# Reading a binder interface on SugC, one substitution at a time

The surface this binder covers is a mix of helices, loops and short strands, where leucines, methionines and aromatic rings lie among charged side chains. It belongs to the trehalose import ATP-binding protein SugC from Dorea, and the sequence may be just one domain of that protein. The binder is a helical minibinder of 69 residues.

Target sequence: MASLTLKHVDRAFPNGYEAVKDLNFQIEDGEFVILTGPSGSGKSAVMRMIAGLDEVKNGEIWIGDKLVNSLPPEERGIAMIFQNYTVYPRMTVLENVELGLRLRGIDEKEIGKRTLEVMELLDLVEVRFAKVKNLSDLWKHRTALARAMILEPDVILMDEPLRNVNPKFHNQLTQELVELQERTGVTILYATKNVEEMALLGKRKVMV

Starting binder: MSSDGDDDDEELERDERETVRLAAEVAARTPHVDTPFASEVRALVFYGVYTDHKELREAMRALLDELDQ

The two are predicted to dock like this:
């Protein structure tokens, strides 16, 4: 877990739209912060620049005391949850949660240990052998969160993570996320324009 | 005769597992390949941003084919 700092960050749109100019903010280690602004304000561009998916035109992005501008995405210590499916619906919960560690070459014994730990944390053990497609949005979201948490990231970036989730689960899922963050101390930057989500989360906001 | 729905779901599952298989191969074979194309494909693989995307599978195959030449 680490702090996240943006110093004088600029980005132009690929086609000259959605520019981010002179963006400055800091998220402390273990803080949960909301990134907000109207549609087209650049929330997703900010997320992509932090993750290393888009270039930073000017300025600096720091994770802890590490300047990450020139680091490849896989070295930044970031996990991401996007509004689209971040799960494989026809694979089991267990297979989904283990995937990131398998891709990183972690040995099977350690995969088994870390997977069980994160599934206990997110109440997924009882559904571990179910295919994700057969589960409600509640379980799908918990699975996506487990995929991120198992990587033991310094920062989790969440880009409108409830946009495609049935609204009946929004209250429960926001409460679970707040409690999880308080218990684990993971640093979170959560992008949303939804006023009800922001009220439920009750966290500090940064405007884009 | 089998249901068309069952055959389609099995095909989609096969596609998902192929995506995972290719992702594992990319992750294993490309850590030292510093081309822009390899960097982009690895980023998508490691973040899982485009899961179930046919274009991701095609990109991963293209990258692996380049390594085999």
């Amino acid at each position: 877990m680490a702090s996240l700092t943006l110093k004088h960050v600029d980005r132009a749109f690929p086609n000259g739209y959605e520019a981010v100019k002179d963006l400055n903010f800091q998220i402390e280690d273990g803080e949960f912060v909301i990134l907000t602004g109207p549609s087209g304000s650049g929330k997703s561009a900010v997320m992509r620049m932090i993750a290393g998916l888009d270039e930073v035109k000017n300025g600096e992005i720091w994770i802890g005391d590490k300047l990450v501008n020139s680091l490849p995405p896989e070295e930044r210590g970031i996990a991401m949850i996007f509004q689209n499916y971040t799960v494989y619906p026809r694979m089991t919960v267990l297979e989904n949660v283990e995937l990131g560690l398998r891709l990183r070459g972690i040995d099977e014994k350690e995969i088994g240990k870390r997977t069980l730990e994160v599934m206990e944390l997110l109440d997924l053990v009882e559904v571990r052998f179910a295919k994700v497609k057969n589960l409600s949005d509640l379980w799908k979201h918990r699975t996506a969160l487990a995929r991120a948490m198992i990587l033991e990231p310094d920062v989790i970036l969440m880009d409108e993570p409830l946009r495609n989730v049935n609204p009946k689960f929004h209250n429960q899922l926001t409460q679970e996320l707040v409690e999880l963050q308080e218990r684990t101390g993971v640093t979170i930057l959560y992008a949303t324009k939804n006023v009800e989500e922001m009220a439920l989360l009750g966290k500090r906001k940064v405007m884009v | 005769m089998s249901s068309d729905g069952d055959d389609d779901d099995e095909e989609l599952e096969r596609d998902e597992r192929e995506t995972v298989r290719l992702a594992a191969e990319v992750a294993a074979r490309t850590p030292h390949v510093d081309t822009p194309f390899a960097s982009e494909v690895r980023a998508l693989v490691f973040y899982g941003v485009y899961t179930d995307h046919k274009e991701l599978r095609e990109a991963m195959r293209a990258l692996l084919d380049e390594l085999d030449q």

All structures and outcomes here come from computation, with no experimental measurement. Each variant makes one substitution in the running best, initially the starting binder, and is compared with it.

## V20→A

Binder V20, in the first helix, rests against target Y88, M91 and L99. What happens when it shrinks to alanine?

Result: The modelled interaction gets weaker, so the starting binder stays. Alanine still meets Y88 and M91 but no longer reaches L99, which probably leaves that nonpolar leucine less well covered.

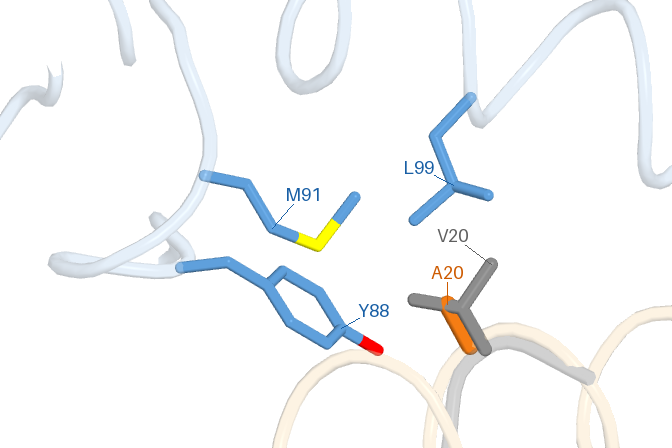
V20→A beside target Y88, M91 and L99, with the old side chain in gray, the new one in orange and target residues in blue. Each close-up shows one of several predicted models, with close polar atoms joined by dashes; the description keeps to bonds found in a majority of the models.

## Y50→I

Binder Y50 lies in the loop after the second helix and has no steady contact with the target. What does isoleucine do here?

Result: Predicted binding is about the same, and tyrosine stays. Isoleucine settles against target Y88, but that contact brings no clear benefit.

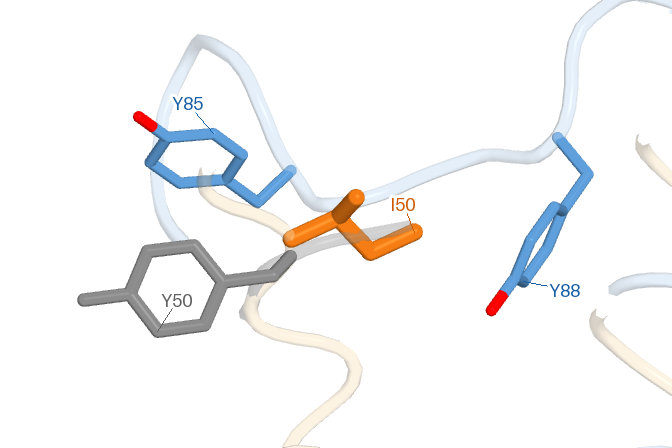
Y50→I with target Y85 and Y88.

## E16→F

Binder E16, in the first helix, lies along target Y88, P89 and R90. It forms a salt bridge with R90 and a hydrogen bond to its backbone. How does phenylalanine compare?

Result: This is a far poorer predicted binder, and it is dropped. No reliable bound arrangement emerges. A nonpolar ring can supply neither the negative charge nor that hydrogen bond, a likely cause.

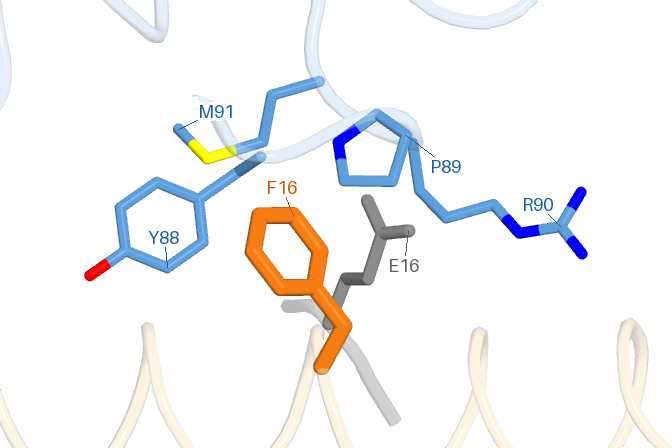
E16→F with target Y88, P89, R90 and M91.

## E16→W

What if binder E16, the partner of target R90, becomes tryptophan, a larger aromatic with a polar NH?

Result: The variant falls far behind in the prediction, again with no trustworthy placement, and glutamate stays. The ring NH donates hydrogen bonds where glutamate accepts them, so it presumably cannot substitute for the carboxylate.

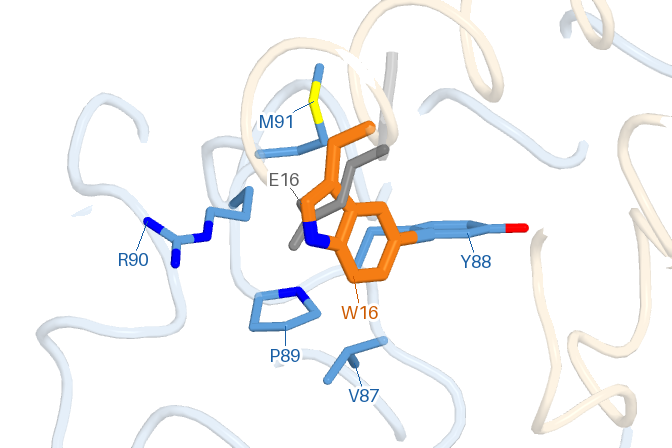
E16→W with target V87, Y88, P89, R90 and M91.

## A24→I

Binder A24, one helical turn beyond position 20, only grazes target L103. What comes of a larger, branched side chain?

Result: Isoleucine is predicted to strengthen binding, and this variant becomes the running best. It lightly touches target L99, R102 and L103, while binder V45 gains contact with L103. Better coverage of this leucine-rich helix may explain the gain, though the isoleucine's own contacts are faint.

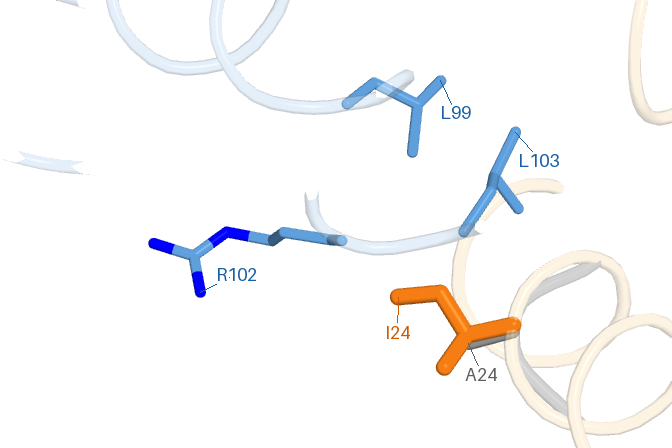
A24→I with target L99, R102 and L103.

## I24→H

Binder I24 brushes target L99, R102 and L103. How does a histidine ring fare in its place?

Result: Histidine is expected to hurt, so isoleucine is kept. The ring sits against L103 alone. Elsewhere, binder V49 gains target M80 and binder R17 loses target M91. A flat, polar ring probably suits the leucines less well than an aliphatic group does.

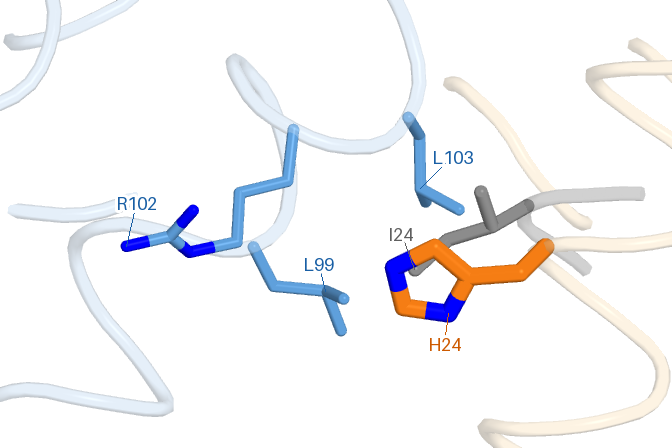
I24→H with target L99, R102 and L103.

## V20→A alongside I24

Binder V20 still contacts target Y88, M91 and L99, but now has I24 one turn away. What does alanine do in this setting?

Result: The variant comes out ahead in the prediction and becomes the running best, carrying A20 and I24. As before, alanine keeps Y88 and M91 and gives up L99.

The same substitution thus has opposite effects depending on position 24. Plausibly, I24 now covers L99, and a smaller residue at 20 lets the helix settle more comfortably.

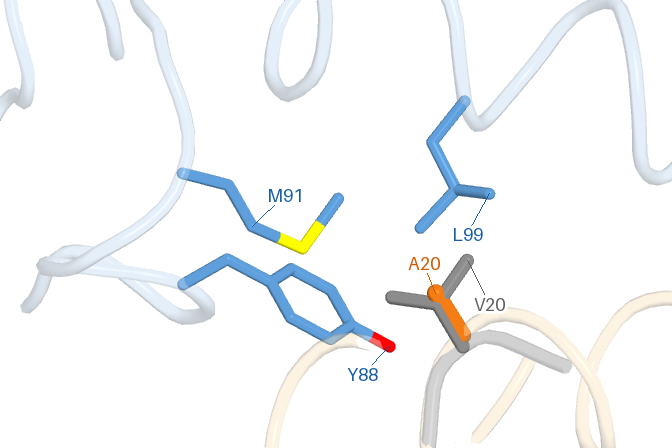
V20→A with target Y88, M91 and L99.

## Y50→R

In the running best, binder Y50 now leans on target V87 and Y88 and hydrogen bonds to Y88. What follows from swapping it for arginine?

Result: The substitution is predicted to weaken binding and is set aside. Arginine only skims target N84, Y85 and V87, and the Y88 contact is gone. A flexible, charged chain seems less suited to this uncharged loop than tyrosine or the isoleucine tolerated earlier.

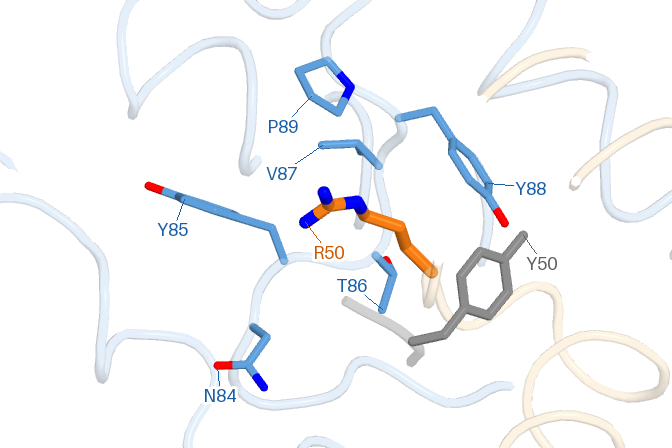
Y50→R with target N84 through P89, the earlier binder superimposed on the new pose.

## A27→N

Binder A27, late in the first helix, sits against target L103. How does a polar asparagine behave there?

Result: The modelled interaction gets much weaker, and alanine stays. Asparagine keeps the L103 contact and hydrogen bonds to its backbone. Binder A20 gains target L99, but binder F46 trades target L103 for P73, and binder Y50 loses target V87. The extra bulk probably disturbs the surrounding fit by more than a hydrogen bond can repay.

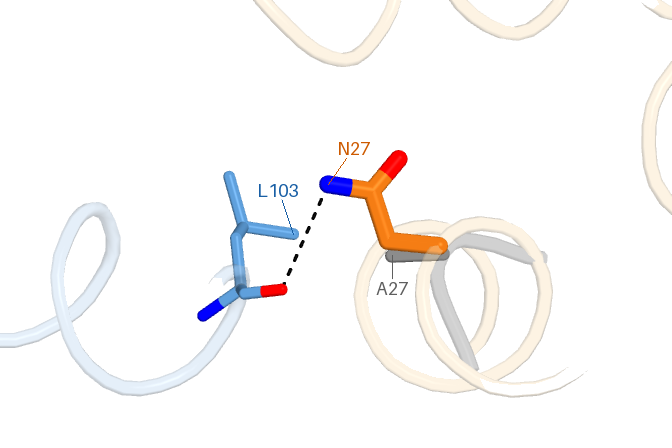
A27→N with target L103.

## Y47→L

Binder Y47, in the second helix, contacts target A51, L53, P73, I78 and M80, and hydrogen bonds to the backbones of A51 and P73. What happens with leucine?

Result: Leucine makes a better predicted binder and joins A20 and I24 in the running best. It retains A51, L53, P73 and I78, without the hydrogen bonds or M80. This pocket is lined with nonpolar side chains, so a compact hydrocarbon may fit more easily and avoid the cost of burying a hydroxyl.

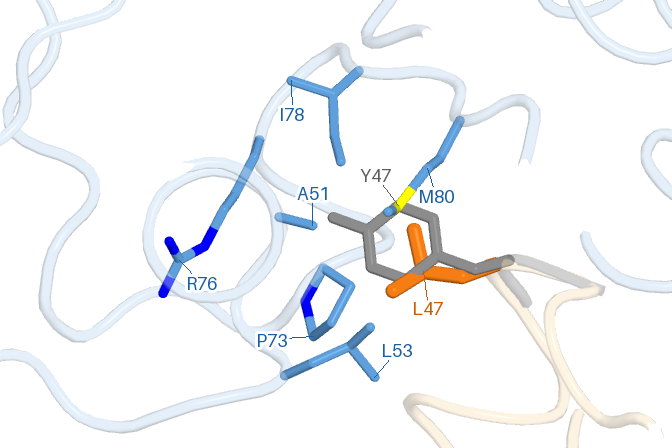
Y47→L with target A51, L53, P73, R76, I78 and M80.

## A43→M

Binder A43, one turn before L47, touches target P73. What is the effect of a long, flexible methionine?

Result: It is expected to hurt greatly and is not kept. Methionine reaches target L53 as well as P73. However, binder L47 loses target A51, binder Y50 loses target V87, and binder H53 loses its hydrogen bond to the V87 backbone. The larger side chain may prop the helix away from the surface.

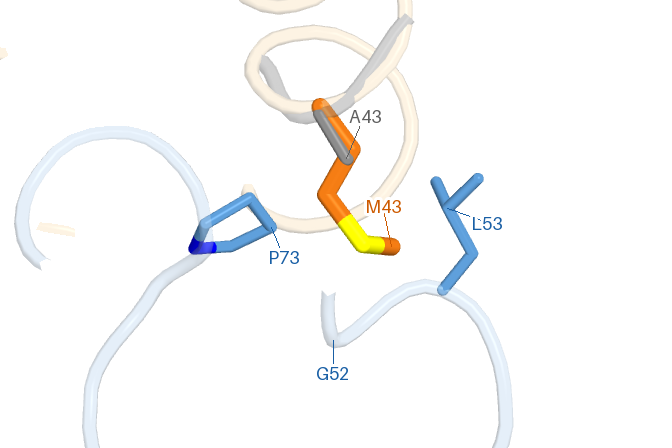
A43→M with target G52, L53 and P73.

## I24→F

Binder I24 now rests against target L99 and R102. How does phenylalanine, also nonpolar but broader, compare?

Result: The variant lands far behind in the prediction, so isoleucine remains. The model finds no dependable way to seat the binder, leaving no contacts to interpret. Together with the histidine variant, this suggests that rings fit this site poorly.

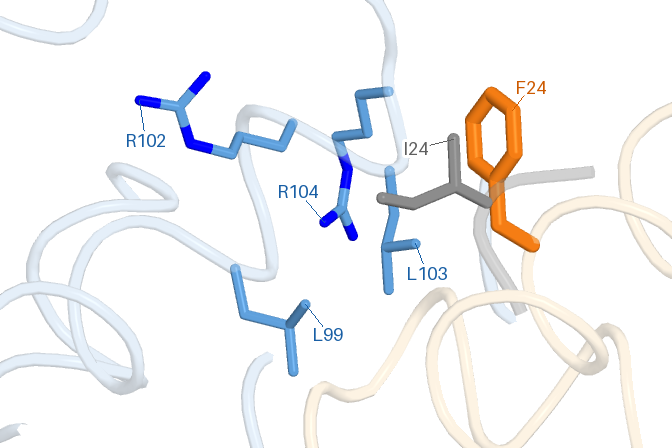
I24→F with target L99, R102, L103 and R104.

## A27→R

What if binder A27, next to target L103, becomes a long, positively charged arginine?

Result: Arginine is predicted to weaken binding sharply and is discarded. Like asparagine, it touches L103 and hydrogen bonds to its backbone. Binder F46 gains target P73 but loses L103 and R104, and binder V49 loses target M80. Both substitutions at 27 separate F46 from L103, which points to crowding.

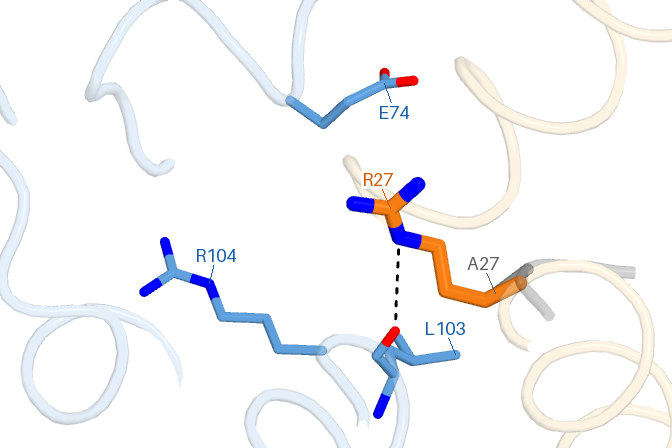
A27→R with target E74, L103 and R104.

## E16→K

Binder E16 keeps its salt bridge and backbone hydrogen bond with target R90, and touches target Y88, P89 and M91. What does reversing its charge with lysine do?

Result: The modelled interaction becomes far weaker, and glutamate is retained. The binder adopts a different pose, with lysine against the similarly charged R90. Repulsion probably adds to the loss of the carboxylate, a loss common to every replacement tried here.

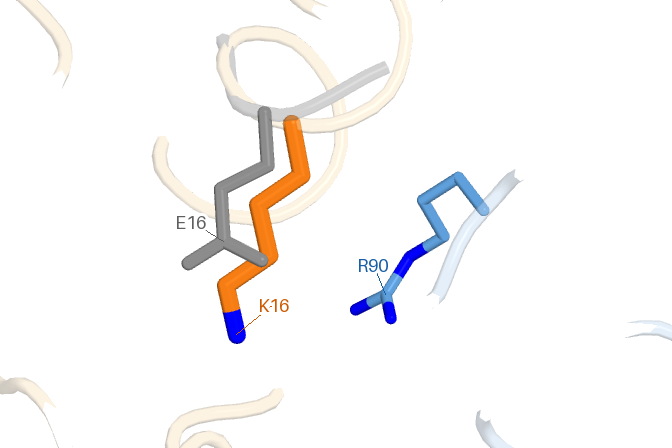
E16→K with target R90, the earlier binder superimposed on the new pose.

## R42→I

Binder R42, in the second helix, forms a salt bridge with target E74. How does an uncharged isoleucine fare?

Result: The variant is a much poorer predicted binder, so arginine stays. Isoleucine hardly reaches E74. Binder A20, F46 and L47 also lose target Y88, R104 and A51, respectively. The salt bridge may therefore help position the whole binder.

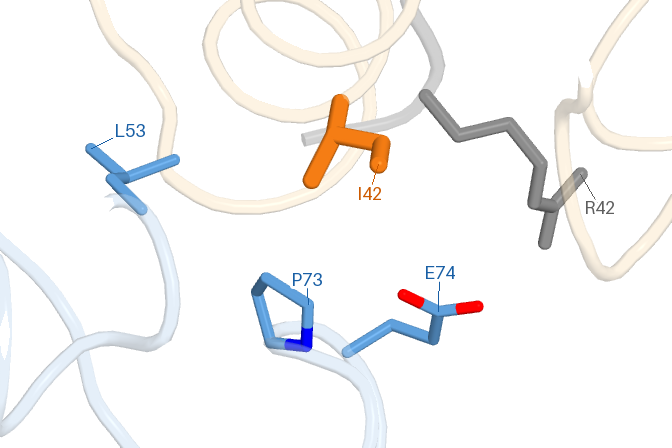
R42→I with target L53, P73 and E74.

## A43→V

Binder A43 lies against target P73. What happens with valine, a modest step up in size?

Result: Valine comes out behind in the prediction, and alanine is kept. It still touches P73, so the contacts do not explain the decline. Tight space would fit both this result and the larger setback with methionine.

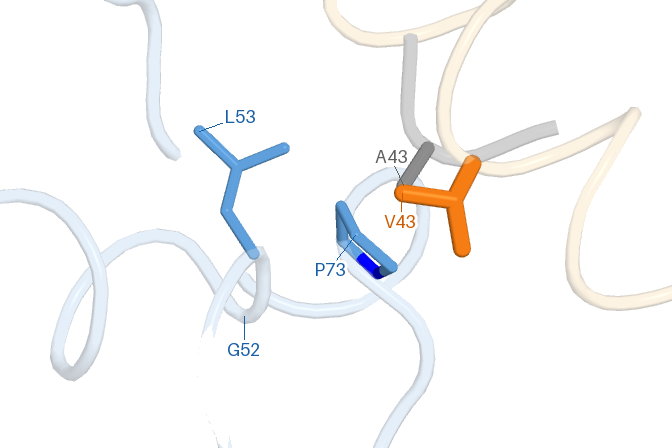
A43→V with target G52, L53 and P73.

## The final design

The best design overall carries V20→A, A24→I and Y47→L. It is a far better predicted binder than the start, and its interface is modelled with confidence.

Final binder: MSSDGDDDDEELERDERETARLAIEVAARTPHVDTPFASEVRALVFLGVYTDHKELREAMRALLDELDQ

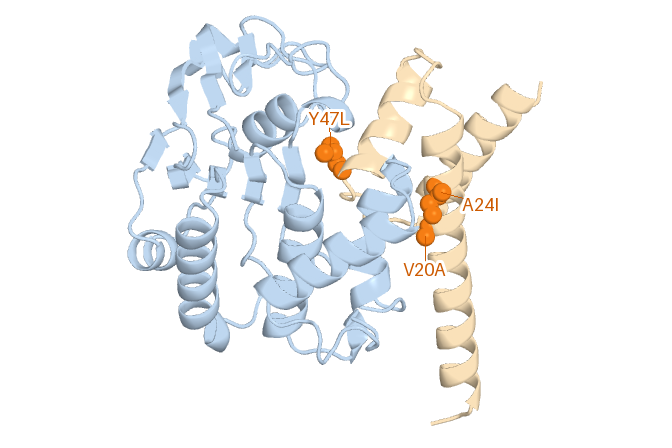
The whole final complex, with the target in pale blue, the binder in pale orange and the side chains that differ from the start as orange spheres.

## What this target wants from a binder

The predictions favor a charged anchor on each of the first two helices: glutamate at binder position 16 for target R90, and arginine at 42 for target E74. Binder D9, E13 and R17 form further salt bridges, though they are untested here.

Between the anchors, the models favor nonpolar side chains of moderate size. Leucine at binder 47 suits the pocket of target A51, L53, P73 and I78. Isoleucine at 24 suits target L99 and R102, and alanine at 20 is preferred only with that isoleucine present. Binder Y50 covers target V87 and Y88, and small alanines do best at 27 and 43.

The predictions disfavor removing either anchor's charge, placing a ring at 24 or arginine at 50, and enlarging 27 or 43, even when the larger residue gains a contact or hydrogen bond of its own.